The target is the DNA-binding transcriptional regulator Cro from Burkholderiales.

Target sequence: MKKTDATRLLGGTTAAAAQAMGITPQAYYQWPEDLPPRLQDRVVAAIARKLLPGALLGDPLPTNKEAA

Starting binder: SLRRRRAREIQRRYAELGDRVLANAGIPRETRRRGRREFRRRAQRIMRENPGRSVREVRRKFRRAIRRIVVKSLEASDMPPEVKAALRLILAQ

Modelled complex:
């Protein structure tokens, strides 16, 4: 997986991608373009978390209309 | 009826949720509209086939239906294969 693709999917900027990964932009900038396996796995997990809201995964929607 | 009104609200919320996921993934609006129509048809079928079911069970069925539509759309997208594989695993649970 390329760092360019990761950056696009994590928010489109180095700042947004670093925030999604919980690191500084300076640390993210130093990452290689070909992500090593450990970083790739972390990035893929972060992308999935960003794309998939908890309500789609089983978290409840509010039940604001059940007071009948 | 009150149950039907609650089910329609839950249906709307899942449709909006699925559309947001696909929009964030870069799925074109025409594809998202087709997915919303398919979900509406599925949701109407769920309600017809489960007239005595609790709101919780109907919600679970709506969630499963929108997840399948989301997976189908993401599989057809240009996302990296590693991301598609992770999404498949998460959404199959």
């Amino acid at each position: 997986m390329k760092k360019t693709d990761a950056t696009r999917l994590l928010g489109g900027t180095t700042a947004a991608a670093a925030q999604a990964m919980g690191i500084t932009p300076q640390a993210y900038y130093q990452w290689p373009e070909d992500l090593p396996p450990r970083l790739q796995d972390r990035v893929v997990a972060a992308i999935a978390r960003k794309l998939l809201p908890g309500a789609l995964l089983g978290d409840p929607l509010p039940t604001n209309k059940e007071a009948a | 009826s009150l149950r039907r009104r609650r089910a329609r609200e839950i249906q709307r919320r899942y449709a909006e949720l699925g559309d947001r996921v696909l929009a964030n993934a870069g799925i074109p609006r025409e594809t998202r509209r087709r997915g919303r129509r398919e979900f509406r048809r599925r949701a109407q079928r769920i309600m017809r086939e489960n007239p005595g079911r609790s709101v919780r069970e109907v919600r679970r069925k709506f969630r499963r239906a929108i997840r399948r539509i989301v997976v189908k759309s993401l599989e057809a997208s240009d996302m990296p294969p590693e991301v598609k594989a992770a999404l498949r695993l998460i959404l199959a649970q």

All structures and effects described here are computed, with outcomes judged from interface scores rather than experiments.

## Mutant 1

What does E82P do near the start of the binder's fourth helix?

Prediction: It ranks far better and becomes the template, the design to beat. The glutamate only grazes target M1, Q40 and V44, whereas proline rests against Q40. Binder A25, P80 and V83 also gain contacts with target L51, D5 and M1, respectively. Proline is well tolerated in a helix's first turn and may steady this corner.

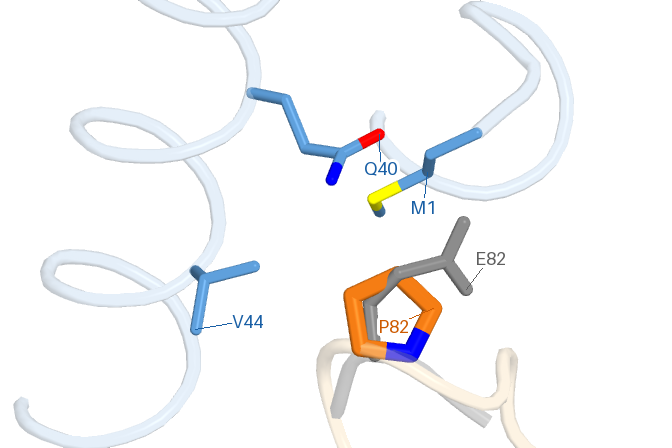
E82P beside target M1, Q40 and V44, with the old side chain gray, the new one orange and target residues blue. Each close-up shows one of several predicted models, with close polar atoms joined by dashes; only those that persist from model to model count as bonds in the text.

## Mutant 2

How does R59Q+P80K fare?

Prediction: It is far inferior by the score. Loop residue P80 lies against target M1, D5 and L9, and lysine keeps no lasting contact there. Position 59, in the third helix, is marginal either way. The binder shifts and its P82 leaves target Q40. Losing the compact, rigid proline is a plausible cause, though untested alone.

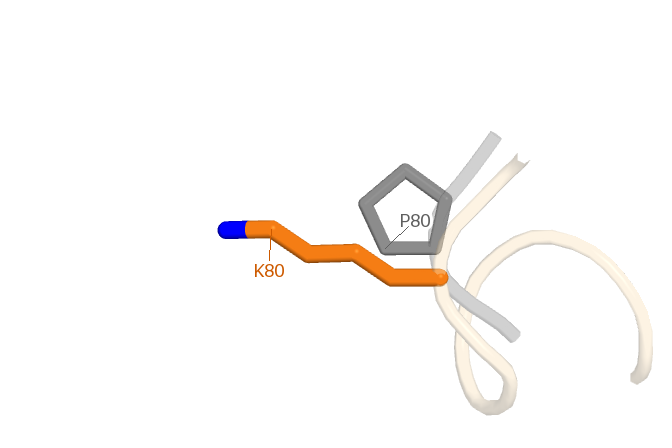
P80K, with the old binder overlaid on the new pose and no target residue near enough to draw.

## Mutant 3

What follows from E9D+L91Y?

Prediction: The pair ranks far worse. In the fourth helix, binder L91 touches target L52 and L56, but tyrosine keeps only L52. In the first helix, the shorter D9 loses a faint contact with target N64 and A67. The aromatic ring may fit poorly among the target's leucines.

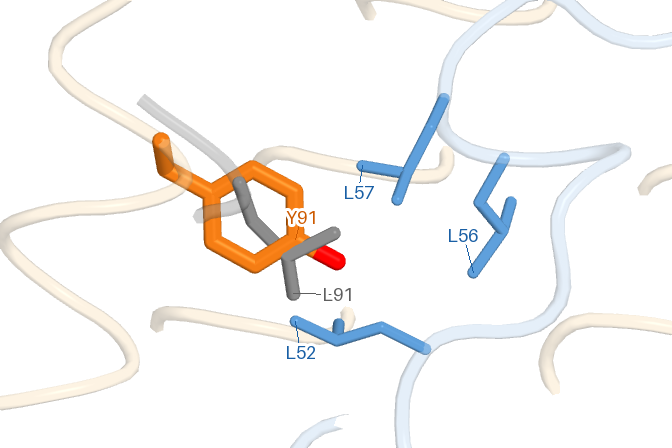
L91Y with target L52, L56 and L57.

## Mutant 4

What happens with V21I+L87W?

Prediction: The change is computed to be highly unfavorable, and the binder cannot be placed reliably. In the template, V21 meets target P53 and L87 meets target A48 and L52. Both substitutions stay hydrophobic but add bulk, so crowding is a reasonable guess, especially from tryptophan.

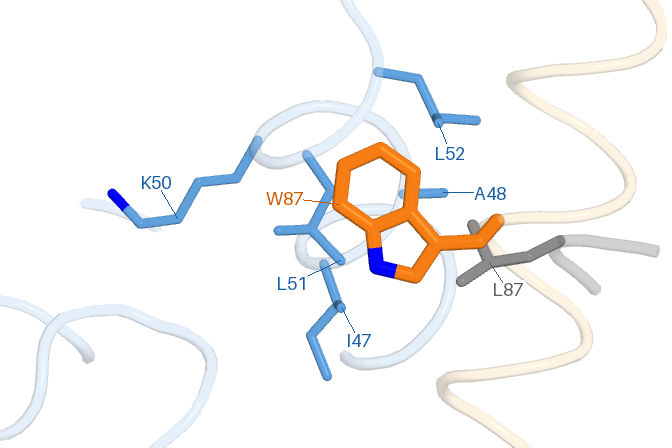
L87W, overlaid on the template's pose, with target I47, A48, K50, L51 and L52.

## Mutant 5

And if the substitutions are E9D+A86D?

Prediction: This mutant ranks far worse, with no dependable binding geometry. Binder A86 brushes target V44, so aspartate would bring a charge beside a nonpolar side chain. E9D still allows a pose in mutant 3, which casts suspicion on A86D without proving it responsible.

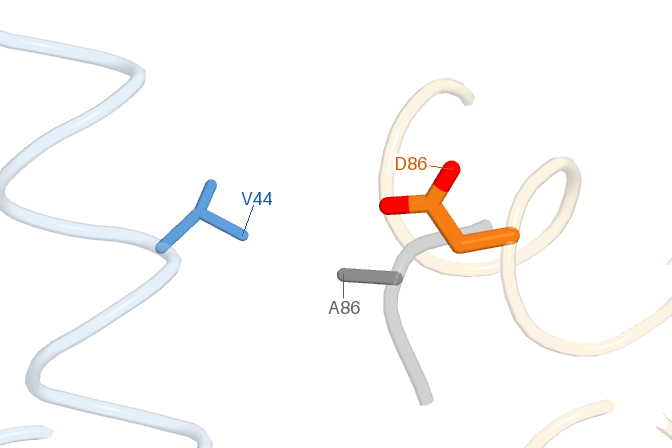
A86D, overlaid on the template's pose, near target V44.

## Mutant 6

Where does R5K+L17D+R67T+L87E rank?

Prediction: It ranks far worse, and its placement is uncertain. Binder L17 covers target P53, A55 and L56, while L87 covers A48 and L52. Acids would be costly to bury on these nonpolar surfaces. Threonine also replaces R67, which hydrogen-bonds to the backbone of target L56, while R5 is peripheral. The blame cannot be divided.

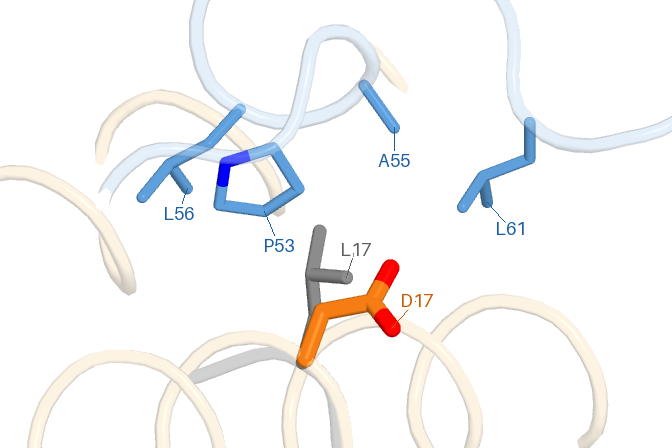
L17D, overlaid on the template's pose, with target P53, A55, L56 and L61.

## Mutant 7

What comes of R13Q+R67K?

Prediction: The pair is superior by the score and becomes the template. In the first helix, glutamine preserves the arginine's contact with target L61 and hydrogen bond to the P62 backbone, so that job apparently needs no charge. In the third helix, K67 still touches target L56 but gives up the backbone hydrogen bond. These contacts do not explain the gain.

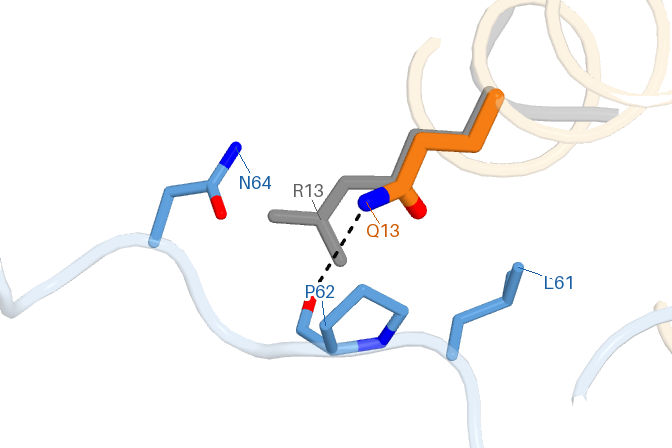
R13Q with target L61, P62 and N64.

## Mutant 8

How does the interface respond to Y14Q+M79A?

Prediction: The substitutions are computed to be strongly unfavorable, leaving no trustworthy pose. Binder Y14 leans on target L61, and loop residue M79 on target L9. Both replacements offer less hydrophobic surface to a leucine, and either could matter.

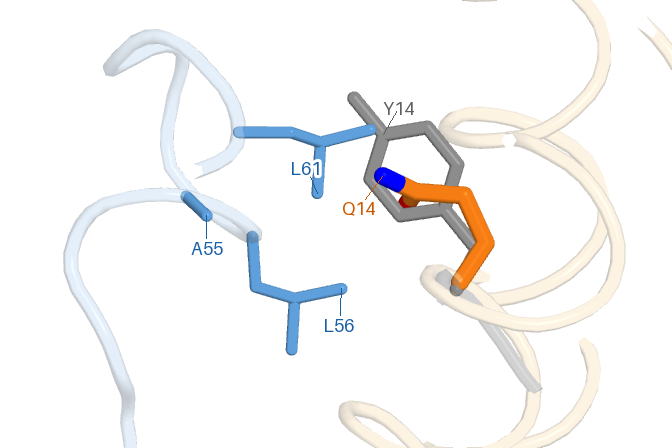
Y14Q, overlaid on the template's pose, with target A55, L56 and L61.

## Mutant 9

What is the effect of V21E+R63K?

Prediction: The mutant ranks far worse, and the model cannot settle on a complex. Glutamate puts a charge where binder V21 meets the ring of target P53. Binder R63 lies along target L56 and G58 and hydrogen-bonds to the L56 backbone, an arrangement that lysine may not reproduce.

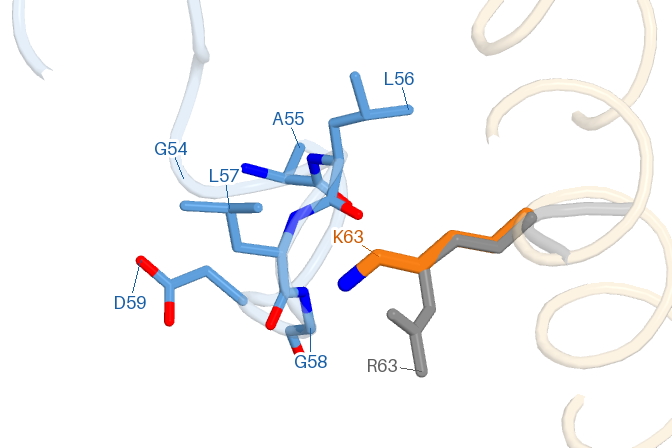
R63K, overlaid on the template's pose, with target G54 through D59.

## Mutant 10

How does A25W+M79Y+P82Q+I90Y compare with the template?

Prediction: It is far inferior by the score, with no reliable docking. Large aromatics replace binder A25 at target L51, M79 at target L9, and I90 at target L52 and L57. The helpful proline beside target Q40 goes too. Overfilling is plausible, but no single substitution can be singled out.

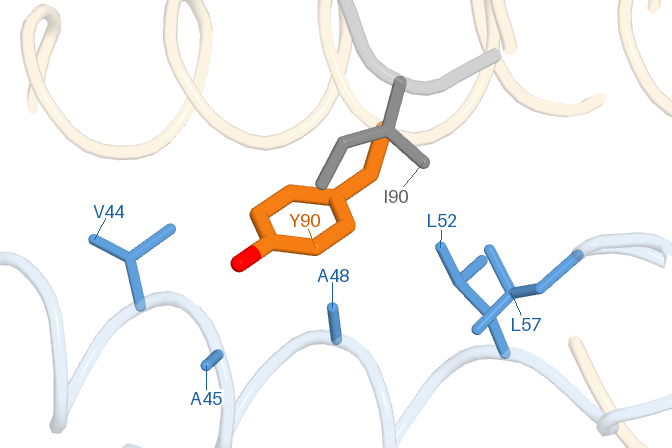
I90Y with target V44, A45, A48, L52 and L57.

## Mutant 11

What does L91T do on its own?

Prediction: It ranks far worse. Like tyrosine earlier, threonine keeps target L52 and loses L56. Binder A25 and V83 also part from target L51 and M1, although M79 picks up L51. With a larger and a smaller residue both missing L56, leucine's shape and nonpolar reach appear to matter.

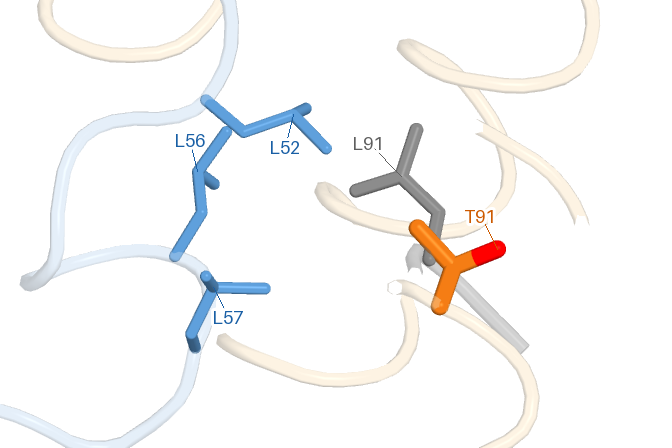
L91T with target L52, L56 and L57.

## Mutant 12

What about R8E+N24K+G35A+A86R?

Prediction: The set is computed to be favorable and becomes the template. R86 lies against target V44 and A45, where alanine only skimmed V44. K24 firms up asparagine's faint contact with target L51. Binder V21 gains target L52, while A25 loses L51. Arginine and lysine can lay their hydrocarbon stems on nonpolar surfaces with their charges exposed, which may explain the gain. E8 and A35 make no lasting target contact, but could contribute indirectly.

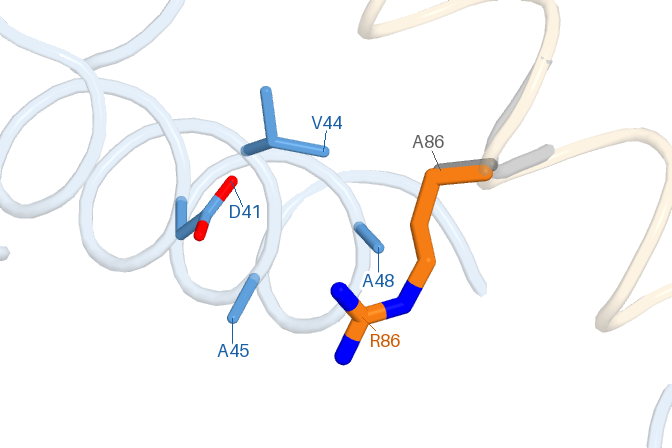
A86R with target D41, V44, A45 and A48.

## Mutant 13

Where does K67R+A92S leave the design?

Prediction: It ranks about the same, so the template stays. R67 regains its hydrogen bond to the target L56 backbone, but binder R63 loses its own. Binder V21 and I90 also slip from target L52 and L57. Position 92 stays off the interface. Gains and losses may cancel.

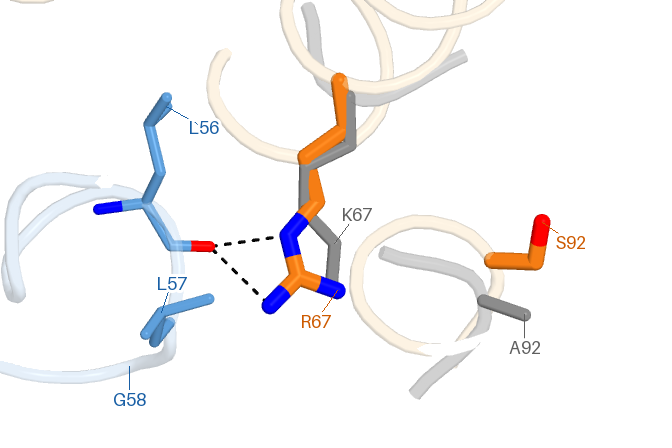
K67R+A92S, with target L56, L57 and G58.

## Mutant 14

What results from the charge reversal R40E?

Prediction: It is computed to be essentially neutral and is not kept. This second-helix position has no persistent target contact with either charge. Binder R63 loses its hydrogen bond to target L56, suggesting that this bond alone counts for little.

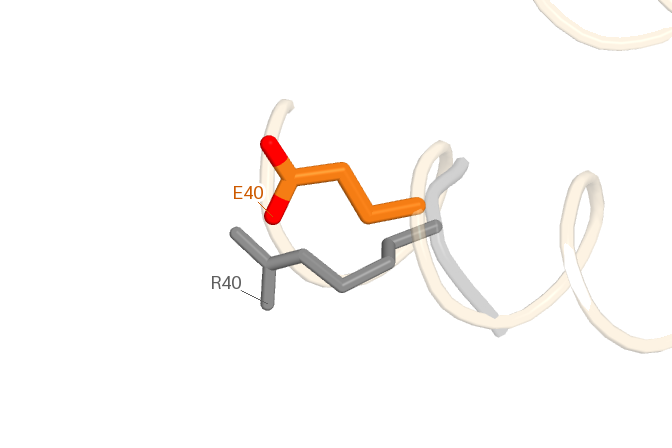
R40E, with no target residue close enough to draw.

## Mutant 15

How does I10W+Q13L+K24V+I90M perform?

Prediction: It ranks far worse. The binder shifts, and its positions 10, 13 and 14 all lose target L61. Leucine's side chain also cannot make glutamine's hydrogen bond to target P62. V24 retains target L51, and M90 adds target A48 to L52 and L57, so the trouble probably lies around positions 10 and 13.

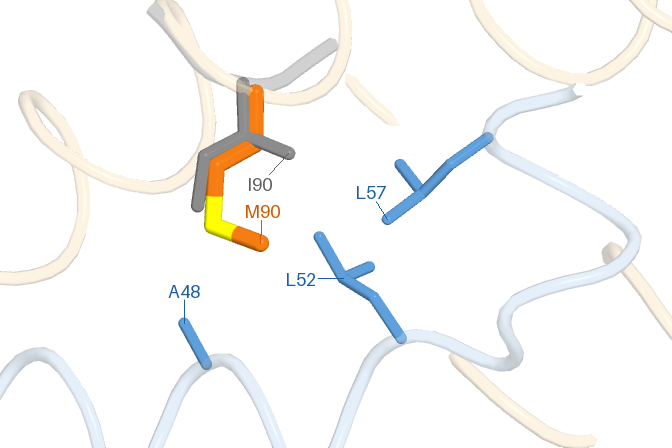
I90M with target A48, L52 and L57.

## Mutant 16

Does L89S change anything?

Prediction: The score is about level, and the template is retained. Although position 89 is in the fourth helix, neither leucine nor serine engages the target, which probably explains the indifference.

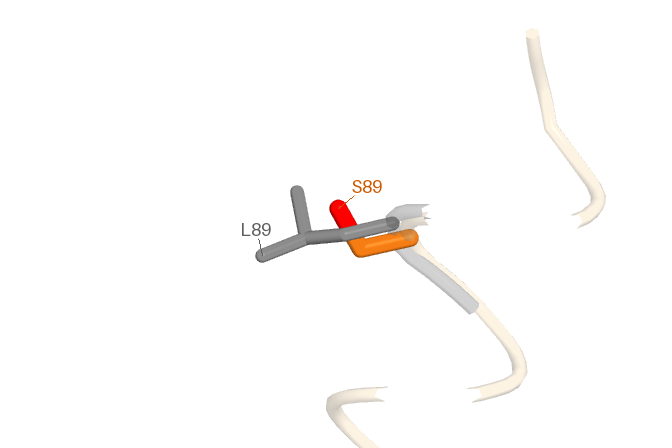
L89S, with no target residue within drawing range.

## Mutant 17

What is the outcome of M47I+K67R?

Prediction: The pair is inferior by the score. R67 touches and hydrogen-bonds to target L56, while binder V21, R63 and I90 suffer the same losses as in mutant 13. Since that mutant holds level, M47I may be responsible, but it lies off the interface and the contacts do not explain the difference.

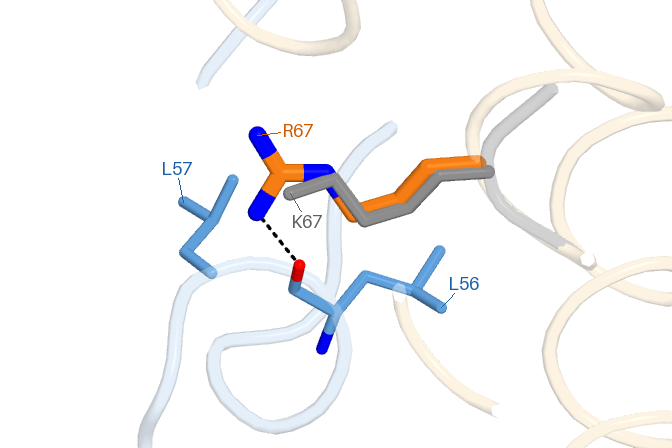
K67R with target L56 and L57.

## Mutant 18

How does L17V+K24T+K67M+L91M turn out?

Prediction: It is computed to be very unfavorable, and no credible pose emerges. Shorter residues replace binder L17 at target P53 and A55, and K24 at target L51. Methionines replace both K67 and L91 beside target L56. Keeping a position hydrophobic may not preserve its fit, though the effects are inseparable here.

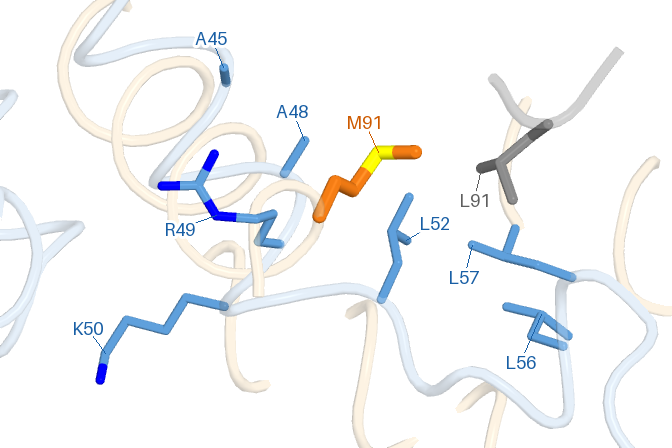
L91M, overlaid on the template's pose, with target A45, A48, R49, K50, L52, L56 and L57.

## Mutant 19

What does I10W+M79S+V83I+L87M bring?

Prediction: It ranks far worse. Binder I83 adds target V44 to M1 and I47, M87 adds L51 to A48 and L52, and W10 keeps L61. However, S79 lets go of target L9, and binder R63 loses its hydrogen bond. The shortened loop residue or strain from the larger ones may outweigh the added contacts.

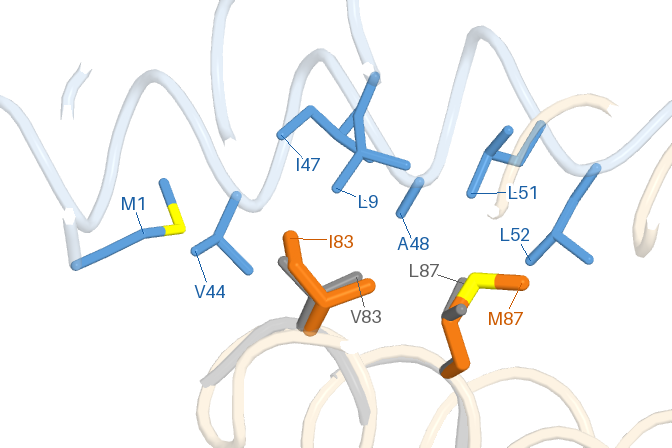
V83I+L87M with target M1, L9, V44, I47, A48, L51 and L52.

## What the predictions favor

The best design is mutant 12, which carries R8E+R13Q+N24K+G35A+R67K+E82P+A86R. It ranks far better than the start, and its interface is modelled with confidence.

Final sequence: SLRRRRAEEIQRQYAELGDRVLAKAGIPRETRRRARREFRRRAQRIMRENPGRSVREVRRKFRRAIKRIVVKSLEASDMPPPVKARLRLILAQ

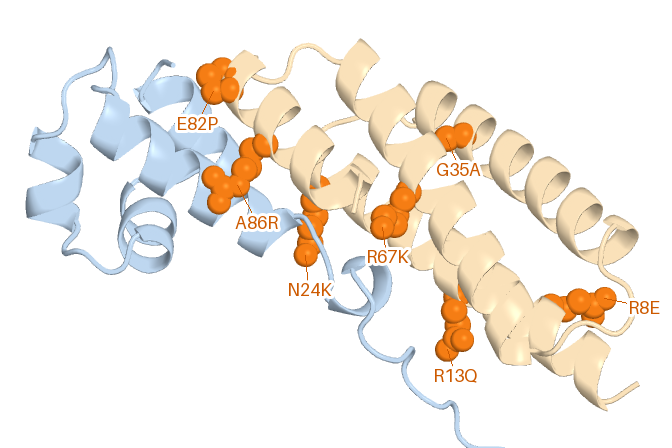
The final complex, with the target pale blue, the binder pale orange and side chains that differ from the start as orange spheres.

The predictions favor closely fitted aliphatic side chains against the target's nonpolar stretch from I47 to L57, supplied by binder L17, V21, V83, L87, I90 and L91. Binder I10 and Y14 cover target L61, beside a hydrogen-bond donor at 13 for the target P62 backbone. Binder M79 and P80 cover the target's N-terminal region, followed by proline at 82. The single substitutions give the firmest support to P82 and L91.

At the edges, long, positively charged side chains appear suitable: binder K24 on target L51, R63 and K67 on L56, and R86 on V44 and A45. Binder positions 40 and 89 tolerate the changes tried. The predictions argue against acids facing nonpolar patches, new aromatics at 87, 90 or 91, and smaller residues at 14, 17, 79 or 91, though most of these warnings rest on combined substitutions.